Researcher: The target is a metal-binding protein from Archaeoglobi, possibly one domain of it: MQKEEVVVLHLVLFHVKRILEEAGIANGHFRAYENLGISPVNINRSKSDHKKAVLLLCKGIAEVFRTNQAKLLQNPRIKESIEMAKIIAH

The starting design is a 91-residue minibinder: MKKSKAEILKELSDNLYKSYEKAEKEEGDSDSVALIFLANIKRPIAKFLGNEKLVKLISKAIDAVRGNPKSLKEVLKALKKAVKAAKKKKK

A model of the two together, with the target as the first chain:
């Protein structure tokens, strides 16, 4: 995968992180990513650095969904997500 | 037999975590696993956060990375706008 493609992945995952923070459910799960100190728009950082950032963002996002299930079940839109989960599981 | 809402949400959440674990353990294929991870989060973002525009943006990013270098520039521009707009939301 080219560096520009990894940067696209980093940028979209960063945007997901920002949305989860705005929703109030990030809960410190992105601390490891933040400690890395890599901005998705920092084109001077290596492809390897951006790959590390991508993995840490994935970790944080997965932790958010794993630890906020009660809040997510209270969301009126959970019904539609449950139907999508059946599709993904297969 | 039908699974409960909580069981379905737990399965989705476990699948996301498994996707991360696979990316962490895969020495030569972590980029492909990251793409699969992005595909798996589209629906939860749409449904739990109500952000269909983010879901469409994720889909465009996946498509750009998989196949079309020219659209990569356009996707980067759109992603930067979306990050900016999210920062300008009051909160």
């Amino acid at each position: 995968m080219q560096k520009e493609e990894v940067v696209v992945l980093h940028l979209v995952l960063f945007h997901v992180k920002r949305i989860l923070e705005e929703a109030g459910i990030a809960n410190g799960h992105f601390r490891a990513y933040e400690n890395l100190g890599i901005s998705p728009v920092n084109i001077n950082r290596s492809k390897s650095d951006h790959k590390k950032a991508v993995l840490l963002l994935c970790k944080g996002i997965a932790e958010v969904f794993r630890t906020n299930q009660a809040k997510l079940l209270q969301n009126p839109r959970i019904k539609e997500s449950i139907e999508m989960a059946k599709i993904i599981a297969h | 037999m039908k699974k409960s809402k909580a069981e379905i949400l737990k399965e989705l959440s476990d699948n996301l975590y498994k996707s991360y674990e696979k990316a962490e353990k895969e020495e030569g294929d972590s980029d492909s696993v990251a793409l699969i991870f992005l595909a798996n989060i589209k629906r939860p973002i749409a449904k739990f956060l109500g952000n269909e525009k983010l879901v469409k943006l994720i889909s465009k990013a996946i498509d750009a990375v998989r196949g079309n270098p020219k659209s990569l520039k356009e996707v980067l521009k759109a992603l930067k706008k979306a990050v900016k707009a999210a920062k300008k939301k009051k909160k």

Where do they meet?

Modeller: The binder's four helices cover a mostly helical target surface, with hydrophobic V8, V12, L13, V16, F65 and L72 alongside charged E5 and R66. All structures and binding effects here are computational predictions, not measurements. Each step mutates the parent, the best binder so far.

Researcher: What about Y17->W, A61->V and D63->E? Y17 lies against target A62, E63 and R66, A61 grazes target V8, and D63 has no lasting contact.

Modeller: This is a better predicted binder and becomes the parent. W17 keeps those partners, E63 stays free, and V61 packs against target V8 and V12. Valine may fill that hydrophobic patch better, though its effect isn't isolated.

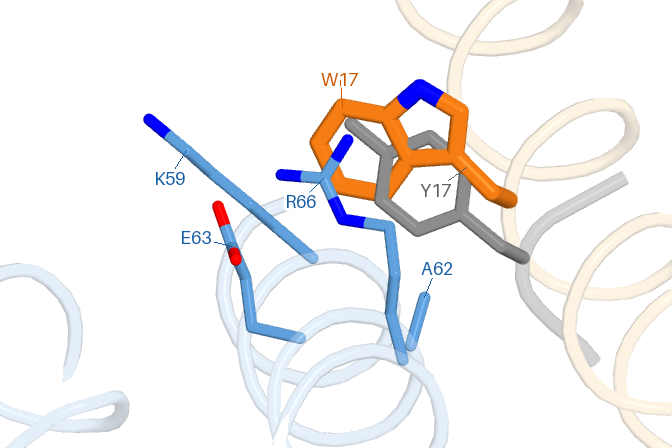
Y17->W beside target A62, E63 and R66, with the old side chain gray, the new orange and target residues blue. These views use one predicted model apiece and draw its polar contacts as dashes; only those that persist from model to model count as bonds in the text.

Researcher: And P44->G with L57->I? P44 rests on target F65, and L57 brushes target H15.

Modeller: Predicted affinity is higher, so both stay. G44 only skims target F65, and I57 target V12, but binder L12 now meets F65. Removing proline may let the helices settle differently.

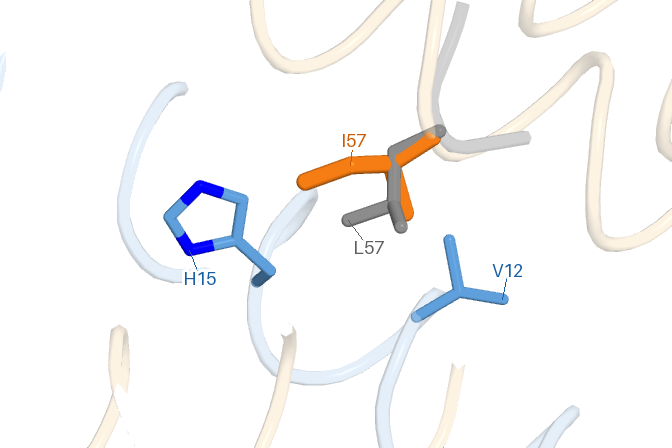
L57->I near target V12 and H15.

Researcher: Y20->K, F37->E and V75->H? Y20 contacts target L55, C58 and K59; F37, target L13, C58 and I61; V75 grazes target V8.

Modeller: The variant is far less likely to bind, by the model, and has no reliable pose. Burying a charge in F37's nonpolar surroundings is a plausible cause.

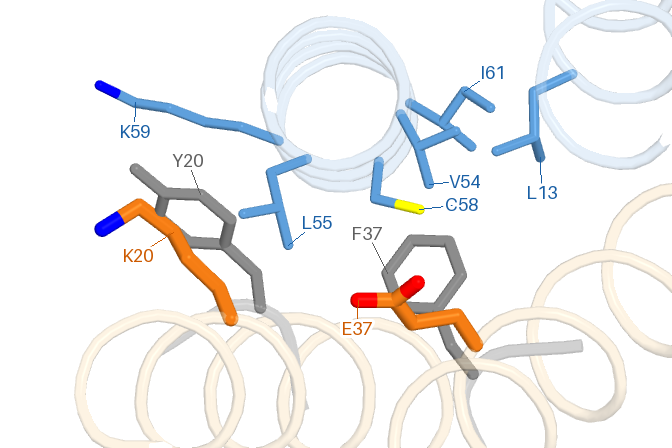
Y20->K and F37->E near target L13, L55, C58 and I61.

Researcher: L49->A and K89->E? Loop residue L49 touches target L72 and makes a backbone hydrogen bond to target R77. K89 has no stable partner.

Modeller: The pair is predicted to be strongly deleterious, leaving the pose uncertain. Alanine may be too small to replace leucine's packing.

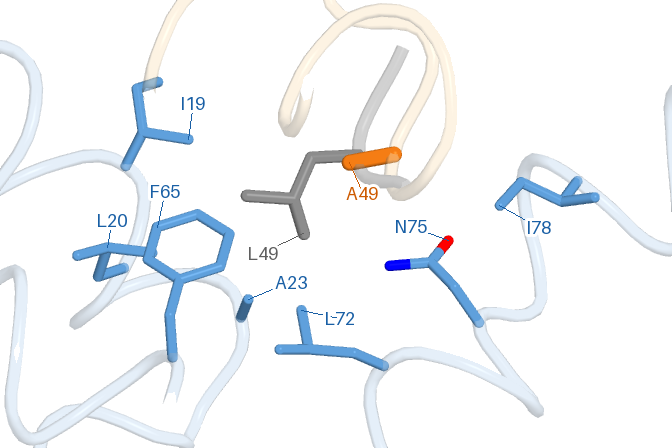
L49->A, overlaid on the earlier pose, near target L20, F65 and L72.

Researcher: What of W17->Y with L49->V? W17 spans target K59, A62, E63 and R66, and L49 sits as before.

Modeller: They are predicted to be neutral, and the parent stays. Y17 retains target A62 and E63, while V49 skims target I19, L20, F65 and L72. Tryptophan therefore seems dispensable.

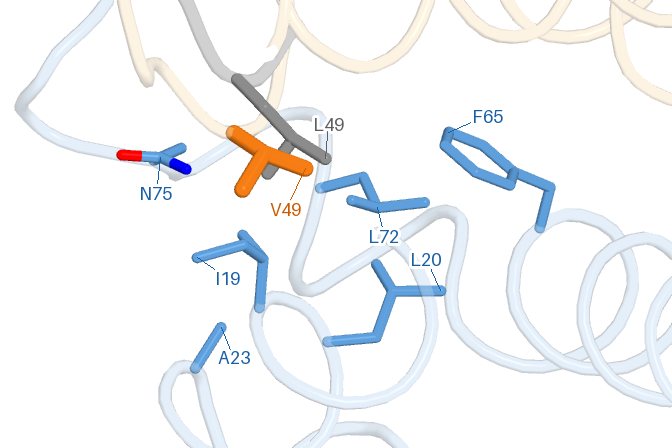
L49->V among target I19, L20, F65 and L72.

Researcher: G50->P and L72->K? Loop residue G50 grazes target R77, and binder L72, in helix 4, lies against target E5 and V8.

Modeller: These are expected to enhance affinity and carry forward. P50 meets target I78, and K72 forms a salt bridge with target E5. Charge pairing, a stiffer loop or both could contribute.

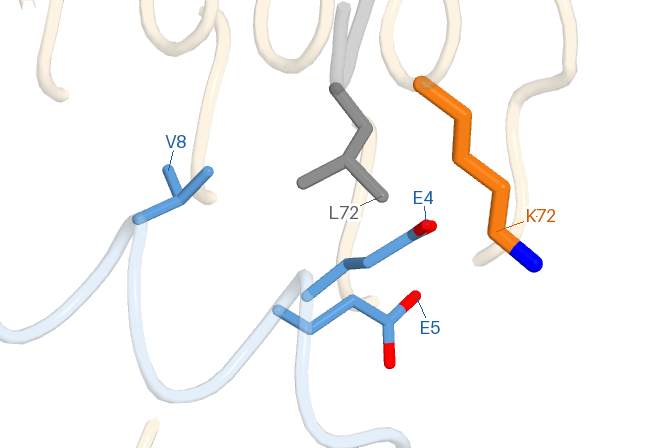
L72->K beside target E4, E5 and V8.

Researcher: I41->L with L49->F? I41 contacts target V16, I61 and F65, and L49 target L72.

Modeller: Predicted affinity is about unchanged, so neither is kept. F49 adds target I19, L20, A23 and I25, whereas L41 holds only target V16. Gains and losses may cancel.

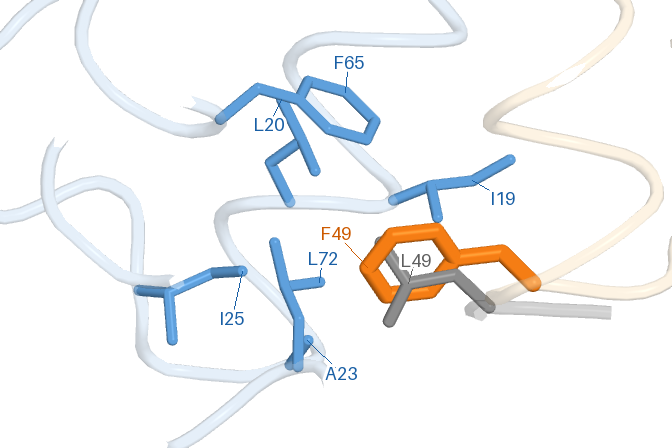
L49->F among target I19, L20, A23, I25 and L72.

Researcher: L54->P and V83->F? L54 sits on target H15 and V16, and V83 on target loop residues V41 and I43.

Modeller: That gives a much poorer predicted binder with no dependable placement. Proline probably disrupts helix 3, and phenylalanine may crowd the target loop.

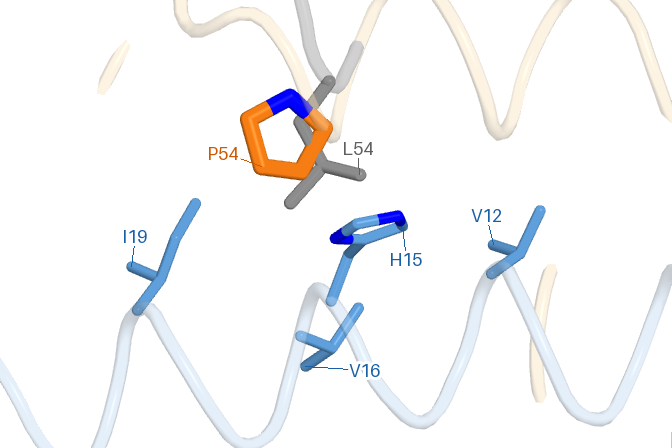
L54->P, overlaid on the earlier pose, near target H15, V16 and I19.

Researcher: K10->M and D31->K? K10 lightly touches target Q69, and D31 target M1.

Modeller: The pair is predicted to be beneficial and joins the parent. M10 remains peripheral, K31 packs against target M1, and binder V61 regains contact with target V12. Replacing an acid near target E5 might help, though no new salt bridge appears.

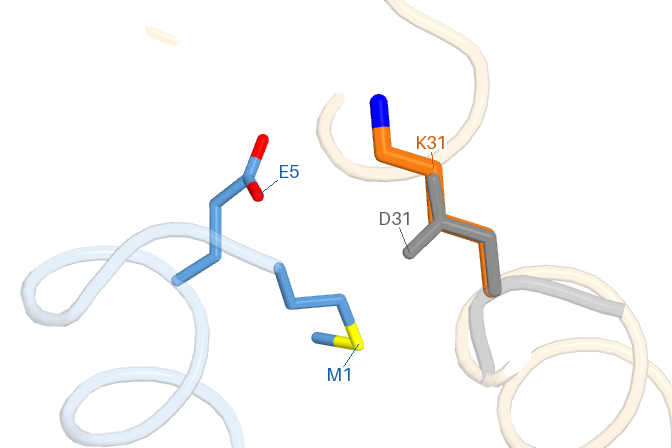
D31->K near target M1 and E5.

Researcher: Suppose L49->F comes with L76->K? The leucines contact target L72 and E4, respectively.

Modeller: Predicted affinity is lower, and both are dropped. F49 again broadens its contacts and K76 still touches target E4, but binder K72 loses its bridge to target E5. That loss may outweigh the added packing.

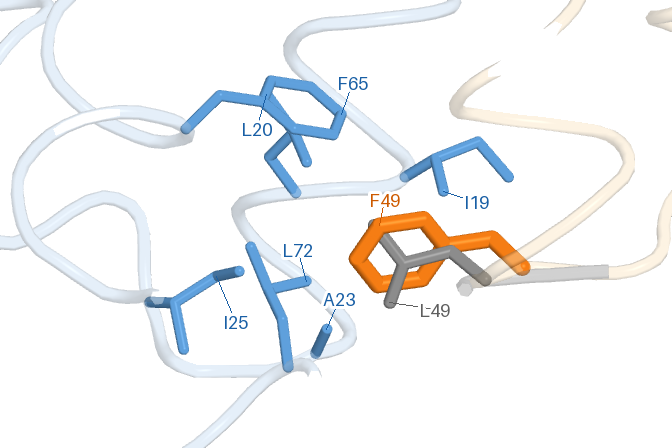
L49->F beside target I19, L20, I25, F65 and L72.

Researcher: S30->E and L79->G? S30 brushes target M1, while L79 covers target V7 and V8.

Modeller: Together they are expected to reduce affinity. E30 gains a hydrogen bond to target M1's backbone and a salt bridge with target K51, but G79 merely grazes target L11 and V41. Glycine likely sacrifices packing and loosens helix 4.

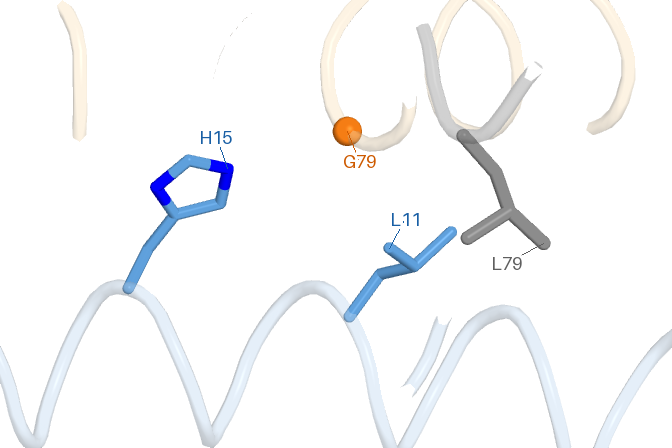
L79->G near target L11 and H15, with the old binder overlaid on the new pose.

Researcher: S13->D, L79->G and V83->L? S13 nestles against target F65, hydrogen-bonding to its backbone and to target Q69. L79 contacts target V7 and V8, and V83 target V41 and I43.

Modeller: Predicted affinity is far lower. D13 trades those hydrogen bonds for a salt bridge with target R66, binder L12 and I41 leave target F65, and G79 and L83 make only glancing contacts. Packing seems to suffer across several helices.

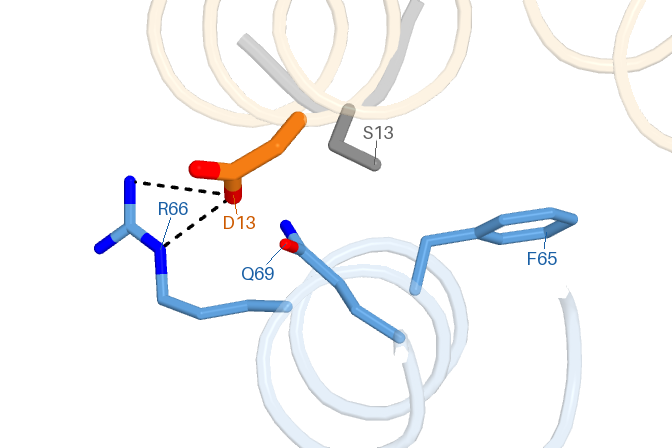
S13->D beside target F65, R66 and Q69.

Researcher: K72->L with V83->L? K72 pairs with target E5, and V83 rests on target V41 and I43.

Modeller: This is a poorer predicted binder. Binder L72 lies against target E4, E5 and V8, and L83 reaches target L11, F14, P40 and V41. The extra packing may not repay the lost salt bridge.

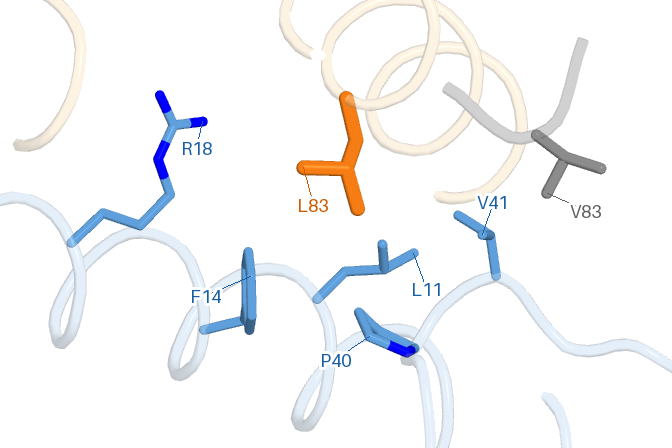
V83->L near target L11, F14, P40 and V41, with the old binder overlaid on the new pose.

Researcher: S13->D and F48->D? S13 bonds to target F65 and Q69, and F48 leans on target L72.

Modeller: By the model, binding is much less likely, and no trustworthy pose emerges. Both carboxylates would sit beside hydrophobic groups, where shedding water is probably costly.

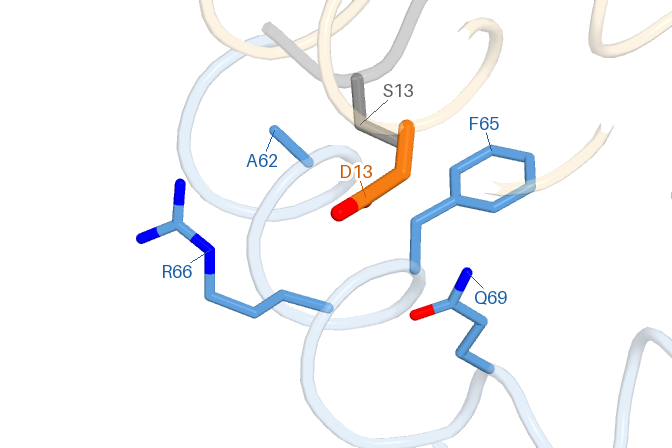
S13->D near target A62, F65, R66 and Q69.

Researcher: Y20->F and E52->K? Y20 lies along target L55, C58 and K59, while E52 has no persistent contact.

Modeller: The predicted effect is neutral, so the parent stands. F20 keeps the same partners and K52 finds none, suggesting that tyrosine's hydroxyl adds little.

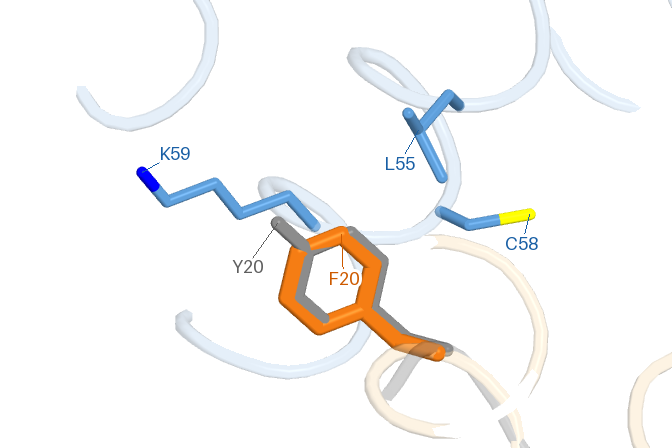
Y20->F against target L55, C58 and K59.

Researcher: S13->D, K47->V and V75->A? S13 holds target F65 and Q69, K47 has no regular partner, and V75 contacts target V8.

Modeller: The combination is predicted to be deleterious. D13 again pairs with target R66, V47 brushes target I78 and S81, and A75 loses contact. Binder L9 and I41 leave target F65, and K72's salt bridge breaks. Aspartate may disturb the packing around F65, although it never appears alone.

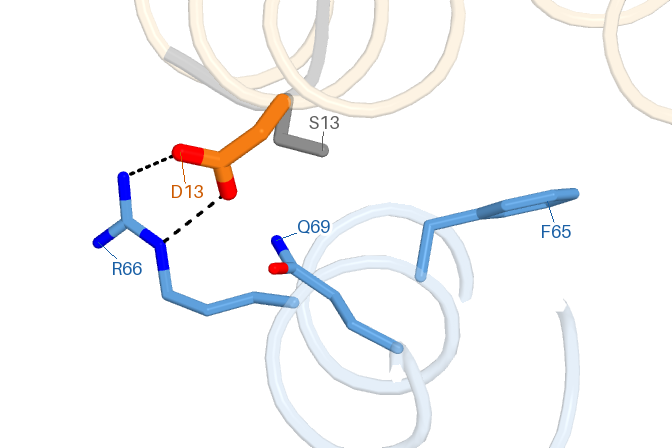
S13->D with target F65, R66 and Q69.

Researcher: Which design is best overall?

Modeller: The one carrying K10->M, Y17->W, D31->K, P44->G, G50->P, L57->I, A61->V, D63->E and L72->K. It has a confidently modelled interface and is a far better predicted binder than the start: MKKSKAEILMELSDNLWKSYEKAEKEEGDSKSVALIFLANIKRGIAKFLPNEKLVKIISKVIEAVRGNPKSKKEVLKALKKAVKAAKKKKK

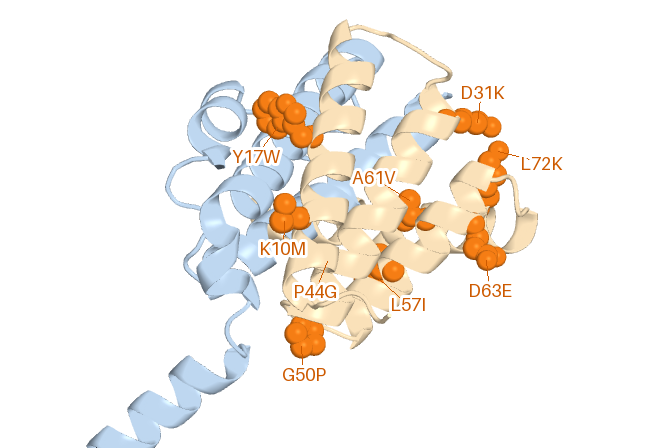
The final complex, with the target pale blue, the binder pale orange and mutated side chains as orange spheres.

Researcher: What does this target want from a binder?

Modeller: The predictions favor hydrophobic binder residues L9, L12, L16 and I41 around target F65, with a small, neutral hydrogen-bonder at position 13. They also favor aromatics at binder positions 17, 20, 37 and 48, aliphatic side chains at 49, 54, 61, 75, 79 and 83, and lysines at 31 and 72 by the target's N-terminal end.

They disfavor acids at binder positions 13, 37 and 48, proline at 54, and cutting 49 or 79 down to a tiny side chain, while extra bulk at 49 or 83 brings no evident gain. Because the mutations come in groups, each single-position preference remains an inference.